# Mutations in a minibinder against ribosomal protein bS6

Target, small ribosomal subunit protein bS6 from unclassified Candidatus Dependentiae (possibly one domain): MLRYEVLILANPNIGSDDELKLQEYFKSLVSGAKGEFISFDKWGKYYLSFPVKKQEYGVYFLIRFTLPHDVVVGTLKDIESFFKIKFNDVVMRYVTRRLKEGVSLEYQKPDPIGTVRTPSFDDSRAADSDDDLEMEN

Starting binder, 80 residues: SEEKRKKLLKILEEIIDLAIKSPKFSEDAKEDLREVMELNDGPDFGFIYAIHIMSSNDPSAIQEPDFQKLIREFSIISNQ

A model of the two together, with the target as the first chain:
């Protein structure tokens, strides 16, 4: 059994029906290939520095599963065909990565780009606030 | 703009180079990171995926000041 993940950047207009179809596709594909479905995680809407297919935002999904050795190439080709033919209006970008033995499945989704805080500003205020907090209370 | 795109791709390359030189990331993660630059389908997808690879491999390593400085620079330029 080999472990894989697929990261998808989807059209921000993706509705719950399309999300369900995407999840059910992977569950059915993996089960039919005699693999094991691990997870389907929605990271949410992220700002894009450059529009992709004229969209200024996108929604990331991370899908993880296992596949038997002998079906990997065929299954990954099926995923590509599904994205390019059936879900072309939904899937804007994707990548597939093998998770080699010993790689942890635990992760934290990345922060959206535009929400990164500048610590030096908050660090300066936090140092002053410790003294002010004691005085105010 | 094309100038903004070039700046973001250069910062992404710097982040990946720093990760490849670090002893805290596995060789498997470093191999995956080398491939991120080849995707080259724009800075957003490459950046998010690189951060995912690094943070899932060693979440404490990505919190080091050198990485955080580059990540902040990417975010600041991205919002320009």
């Amino acid at each position: 059994m080999l472990r894989y993940e697929v990261l998808i950047l989807a059209n921000p207009n993706i509705g719950s029906d399309d999300e369900l179809k995407l999840q059910e596709y992977f569950k059915s594909l993996v089960s039919g290939a005699k693999g094991e479905f691990i997870s389907f995680d929605k990271w949410g809407k992220y700002y894009l520095s450059f529009p992709v297919k004229k969209q200024e935002y996108g929604v990331y999904f991370l899908i993880r599963f296992t596949l038997p050795h002998d079906v990997v190439v065929g299954t990954l080709k099926d995923i590509e065909s599904f994205f390019k033919i059936k879900f072309n209006d939904v899937v804007m970008r994707y990548v597939t990565r093998r998770l080699k033995e010993g790689v942890s499945l635990e992760y934290q989704k990345p922060d959206p780009i535009g929400t990164v805080r500048t610590p030096s500003f908050d660090d300066s205020r936090a140092a002053d606030s410790d003294d002010d907090l004691e005085m105010e209370n | 703009s094309e100038e903004k795109r070039k700046k973001l791709l250069k910062i992404l390359e710097e982040i990946i180079d720093l990760a490849i030189k670090s002893p805290k990331f596995s060789e498997d993660a470093k191999e995956d990171l080398r491939e991120v630059m080849e995707l080259n389908d724009g800075p957003d997808f490459g950046f998010i995926y690189a951060i995912h690879i690094m943070s899932s491999n060693d979440p404490s390593a990505i919190q080091e000041p050198d990485f955080q400085k580059l990540i902040r620079e990417f975010s600041i330029i991205s919002n320009q």

The site comprised target strands bearing hydrophobic (L7, W43, Y60, V95) and charged residues (E5, R93, R97), and loops around target F50 and I113. The binder met it mainly through helix 3. All structures and outcomes are model predictions, untested by experiment. Below, residues are the binder's unless assigned to the target.

## D44N/I53L

In helix 3, D44 hydrogen-bonded to target S49 and F50, and I53 lay against target R97. The candidate was predicted to bind far more weakly than the starting design. N44 kept the aspartate's contacts, L53 made no steady contact, and Y49 lost its hydrogen bond to target E5. These changes hardly explained so large a drop.

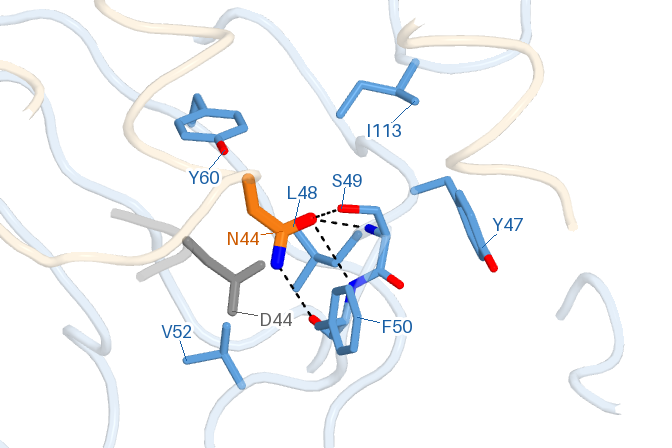
D44N near target L48, S49 and F50, with the old side chain gray, the new one orange and target residues blue. Only one of the repeated predictions is pictured each time, with dashes for its possible hydrogen bonds; some don't hold up in repeat predictions, and the text doesn't count them.

## K4E/R72I

K4 in helix 1 rested on target S49, while R72 in helix 5 grazed target V116 and R117. This pair ranked worse. E4 only brushed target F50, and I72 settled against target V116, a hydrophobic contact that brought no net benefit.

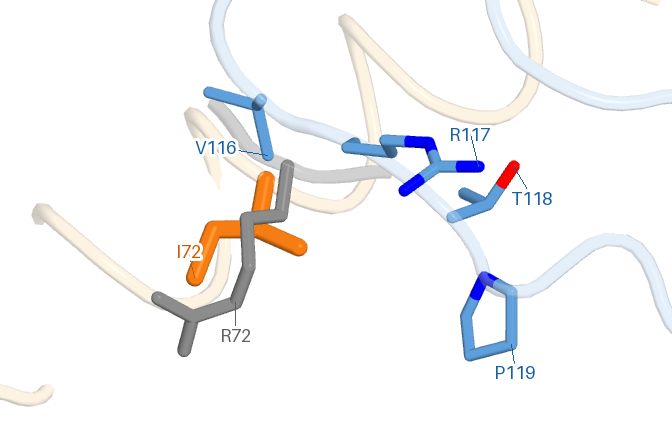
R72I near target V116 and R117.

## S1W/K4M/D41N/H52I

Besides the N-terminal S1 and K4, these mutations replaced loop residue D41, salt-bridged to target R93, and helix 3 residue H52, which hydrogen-bonded to target E5 and touched target W43 and Y107. Predicted binding was much poorer, with no reliable placement of the binder. Isoleucine's inability to hydrogen-bond to target E5 may have contributed.

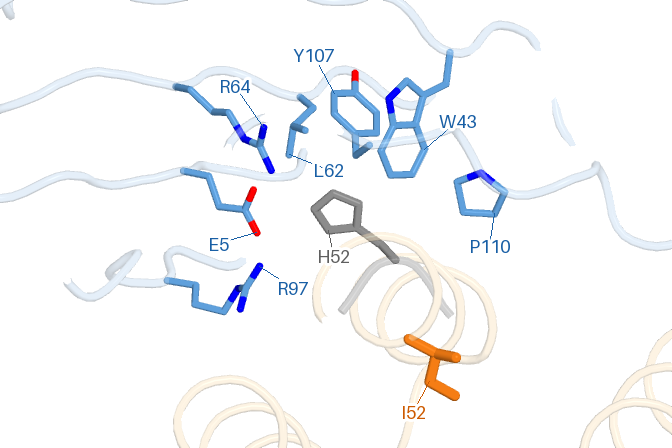
H52I laid onto the earlier pose, near target E5, W43 and Y107.

## D41K/G46R/Y49S/H52Y

D41 and H52 changed alongside G46, which had no steady contact, and Y49, which covered target L7, V95 and R97 and hydrogen-bonded to target E5 and R97. The candidate ranked far worse. Y52 hydrogen-bonded to target E5 and R64, but K41 and S49 scarcely reached the target, and R46 made no steady contact. Removing the ring at 49 plausibly uncovered a hydrophobic patch.

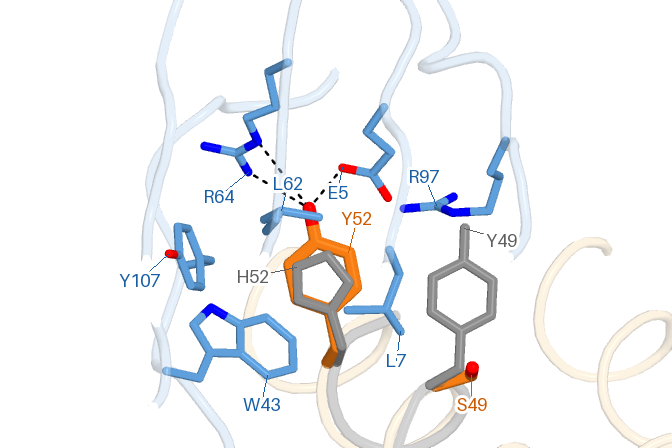
H52Y and Y49S near target E5, L7, R64 and R97.

## P43V/F47Y

In helix 3, P43 lay on target F50 and F47 on target I113. The candidate was a better predicted binder and became the incumbent. Both new residues kept those partners; L8 gained contact with target F50, while D44 lost its hydrogen bond to that residue. The contacts revealed no clear cause.

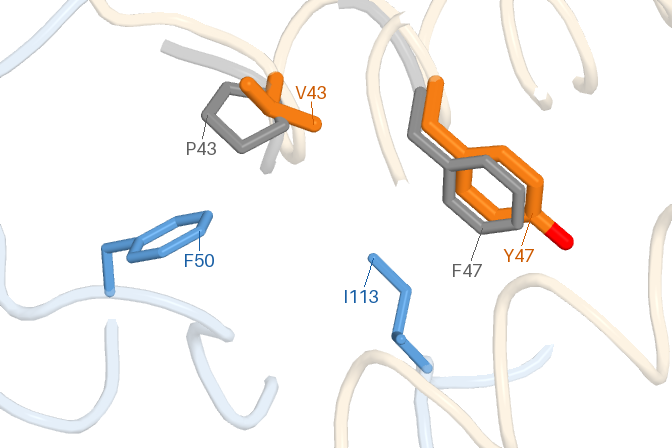
P43V and F47Y near target F50 and I113.

## V43L/I53E

V43 touched target F50, and I53 touched target R97. Replacing them gave a much poorer predicted binder. L43 retained its partner. E53 formed a salt bridge with target R97 but sat close to target E5, where repulsion may have outweighed that gain.

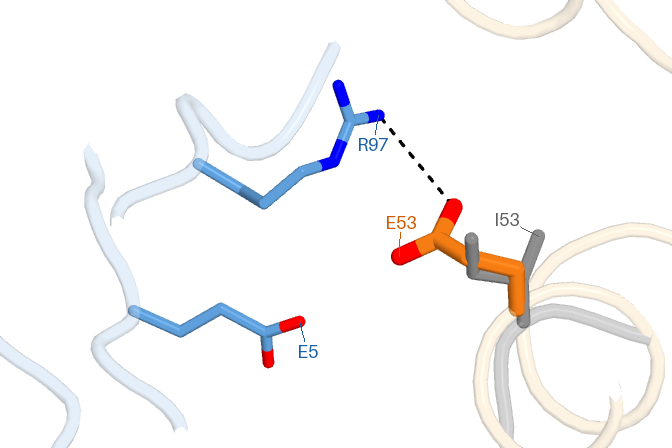
I53E near target E5 and R97.

## D41K/H52Y

These mutations returned on their own, replacing the partners of target R93 and E5. The ranking was essentially unchanged, and the incumbent stayed. K41 traded the salt bridge for backbone-mediated hydrogen bonds with target R93 and Y94. Y52 hydrogen-bonded to target E5 and R64 and extended to target L62 and P110. Their joint tolerance suggested that G46R or Y49S had caused the earlier decline.

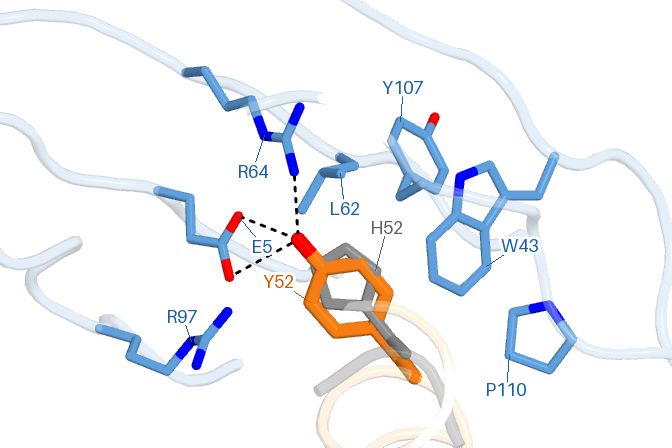
H52Y near target E5, W43, L62 and R64.

## L39M/D41K/D44S/H52Y

The same pair was combined with mutations at L39, which lay on target V95 from helix 2, and D44, which contacted target L48, S49 and I113. This candidate was predicted to bind more tightly and became the incumbent. K41 and Y52 behaved much as before, and M39 kept target V95. S44 hydrogen-bonded to the backbone of target S49 and F50, while L8 and F74 gained contact with target S49. The advance evidently required L39M, D44S or both; a smaller, neutral serine may have let that loop sit closer.

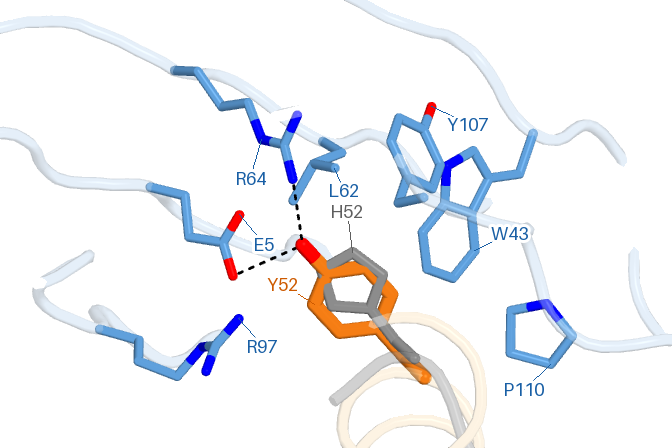
H52Y near target E5, R64, Y107 and P110.

## D28E/Y49W/Y52W/S78M

Both central tyrosines were replaced, along with D28 in helix 2, salt-bridged to target K100, and S78 in helix 5, hydrogen-bonded to target S49. The result ranked much worse. W49 lost target L7 and R97, W52 lost the hydrogen bonds to target E5 and R64, and E28 lost the salt bridge. M78 stayed on target S49. Tryptophan's larger ring probably fitted poorly and could not replace the hydroxyl at 52.

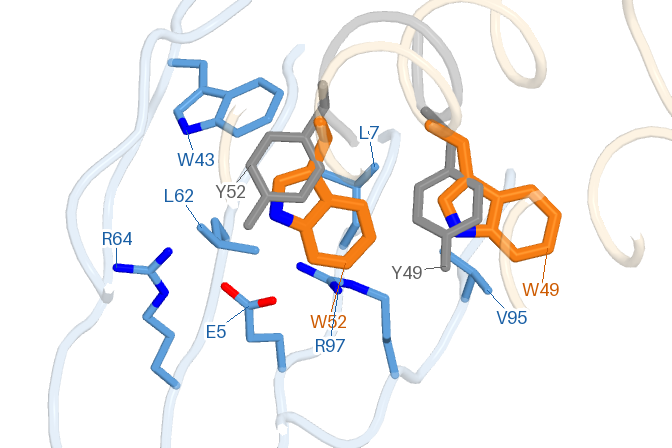
Y52W and Y49W near target E5, L7, R64 and V95.

## D28Y/S44D

D28 paired with target K100, and S44 bonded to the backbone of target S49 and F50. The candidate was predicted to bind more weakly. Y28 touched target K100 without a salt bridge. D44 regained its earlier contacts, but L8 and F74 left target S49, consistent with aspartate seating that loop less favorably.

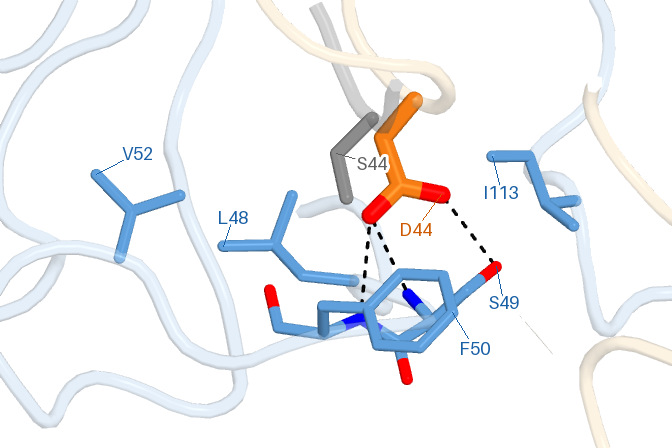
S44D near target L48, S49 and F50.

## Y52M/F74D

Y52 linked target E5 and R64, while F74 in helix 5 lay on target S49 and I113. Predicted binding became far worse, and no dependable pose emerged. Methionine lacked the hydroxyl and ring, and aspartate put a charge where a hydrophobic contact had been; either could have been responsible.

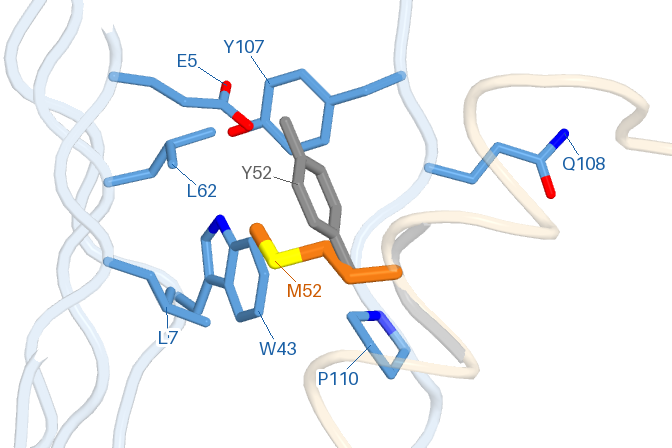
Y52M laid onto the earlier pose, near target E5, W43 and Y107.

## K4T/R5L/Y52M/F74H

Y52 and F74 changed again, with K4, near target S49 and F50, and R5, which rested on target F50. This candidate ranked far below the incumbent. The pose shifted: M52 only grazed target E5 and L7, and the other new residues had no steady contacts. The recurrence suggested that Y52, F74 or both anchored the binder.

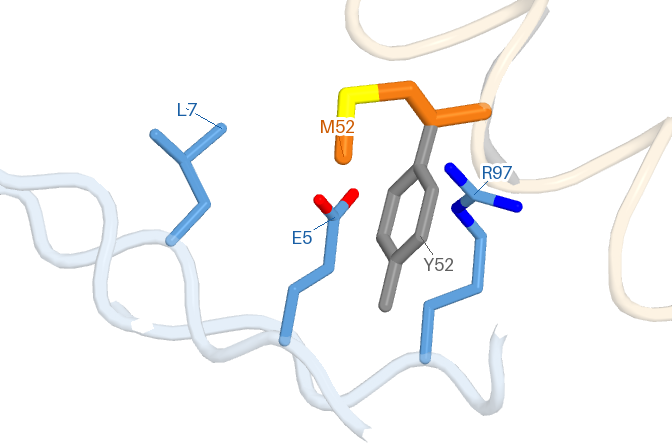
Y52M near target E5, L7 and R97, with the old binder laid onto the new pose.

## S1T/K41T/S78A/N79V

S1 and N79 were marginal to the interface, whereas K41 hydrogen-bonded to target R93 and Y94, and S78 to target S49. The candidate was predicted to bind much more weakly. V79 contacted target Y47, but T41 lost the bond to target Y94 and A78 that to target S49. These peripheral hydrogen bonds may have mattered.

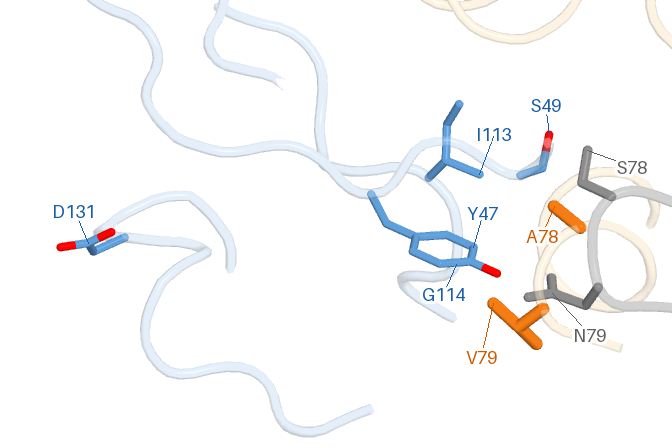
S78A and N79V near target Y47, S49 and I113.

## D28L/V43E/S44D/Y49N

D28 had engaged target K100, V43 and S44 the loop around target F50, and Y49 the strands. The combination ranked far worse. E43 left target F50 for a salt bridge with target R93, L28 lost its salt bridge, and D44 resumed its former contacts. N49 retained only target L7, again suggesting inadequate hydrophobic cover.

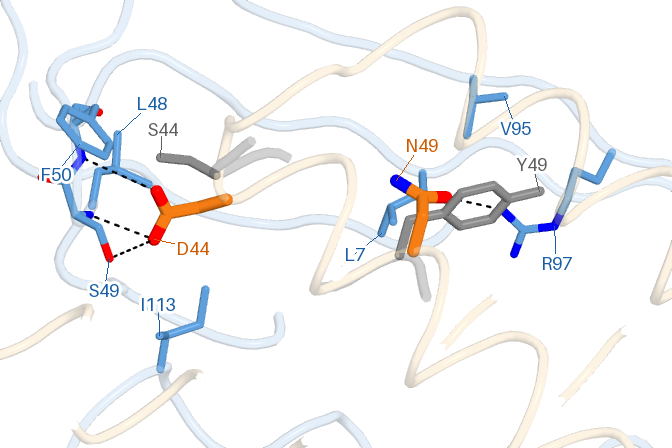
S44D and Y49N near target L7, S49, F50 and V95.

## Y49D/S56D

Y49 covered target L7, V95 and R97, and S56, further along helix 3, touched target Y107. The candidate was a far poorer predicted binder and could not be placed with confidence. Burying a carboxylate against hydrophobic residues was a likely cost, although S56D may have added to it.

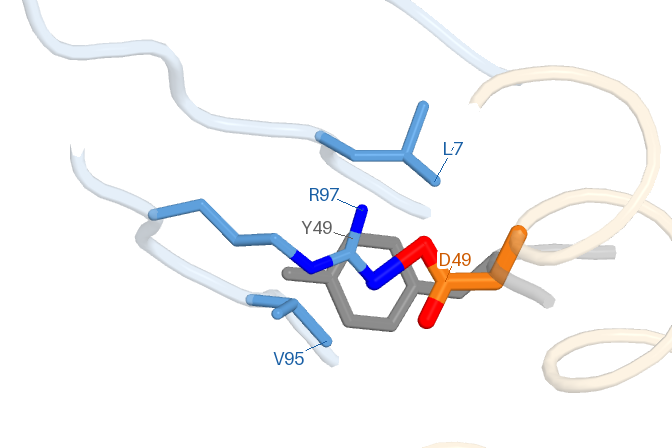
Y49D near target L7, V95 and R97.

## D28Y/S75K

D28 formed the salt bridge to target K100, and S75 in helix 5 hydrogen-bonded to the backbone of target G114. Predicted binding was about the same, so the incumbent was retained. Y28 lay on target K100 and K75 on target I113. The salt bridge thus appeared dispensable, pointing to S44D as the likelier liability in D28Y/S44D.

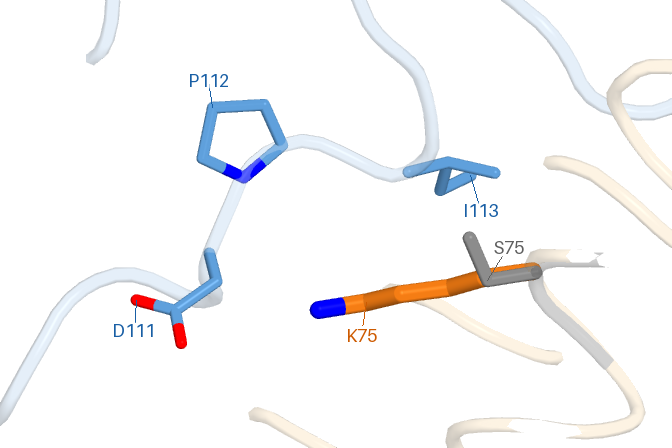
S75K near target D111, P112 and I113, with the old binder laid onto the new pose.

## The resulting design and the target's preferences

The best design carried L39M/D41K/P43V/D44S/F47Y/H52Y, ranked far better than the start and had a confidently predicted interface.

Final binder: SEEKRKKLLKILEEIIDLAIKSPKFSEDAKEDLREVMEMNKGVSFGYIYAIYIMSSNDPSAIQEPDFQKLIREFSIISNQ

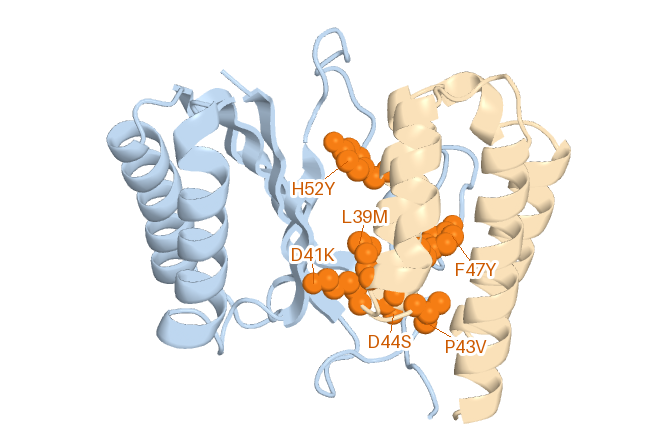
The final complex, with the target pale blue, the binder pale orange and mutated side chains as orange spheres.

The predictions favored an aromatic and hydrophobic face on helix 3. F45 and I48, never mutated, covered target L7, L9, Y46 and Y60 between them. Y49 spanned target L7, V95 and R97, and every candidate replacing it ranked far worse. Position 52 suited tyrosine or histidine, rings able to hydrogen-bond to target E5. Around this core, the preferred design placed hydrophobic M39 and V43 on target V95 and F50, aromatic Y47 and F74 on target I113, and small hydroxyl-bearing S44 and S78 at target S49.

The predictions argued against small, charged or oversized residues at 49, side chains at 52 that miss target E5, and acidic residues at 53 and probably 44. The salt bridges from positions 28 and 41 appeared replaceable. Because mutations were always tested in combination, these single-position preferences remain inferences.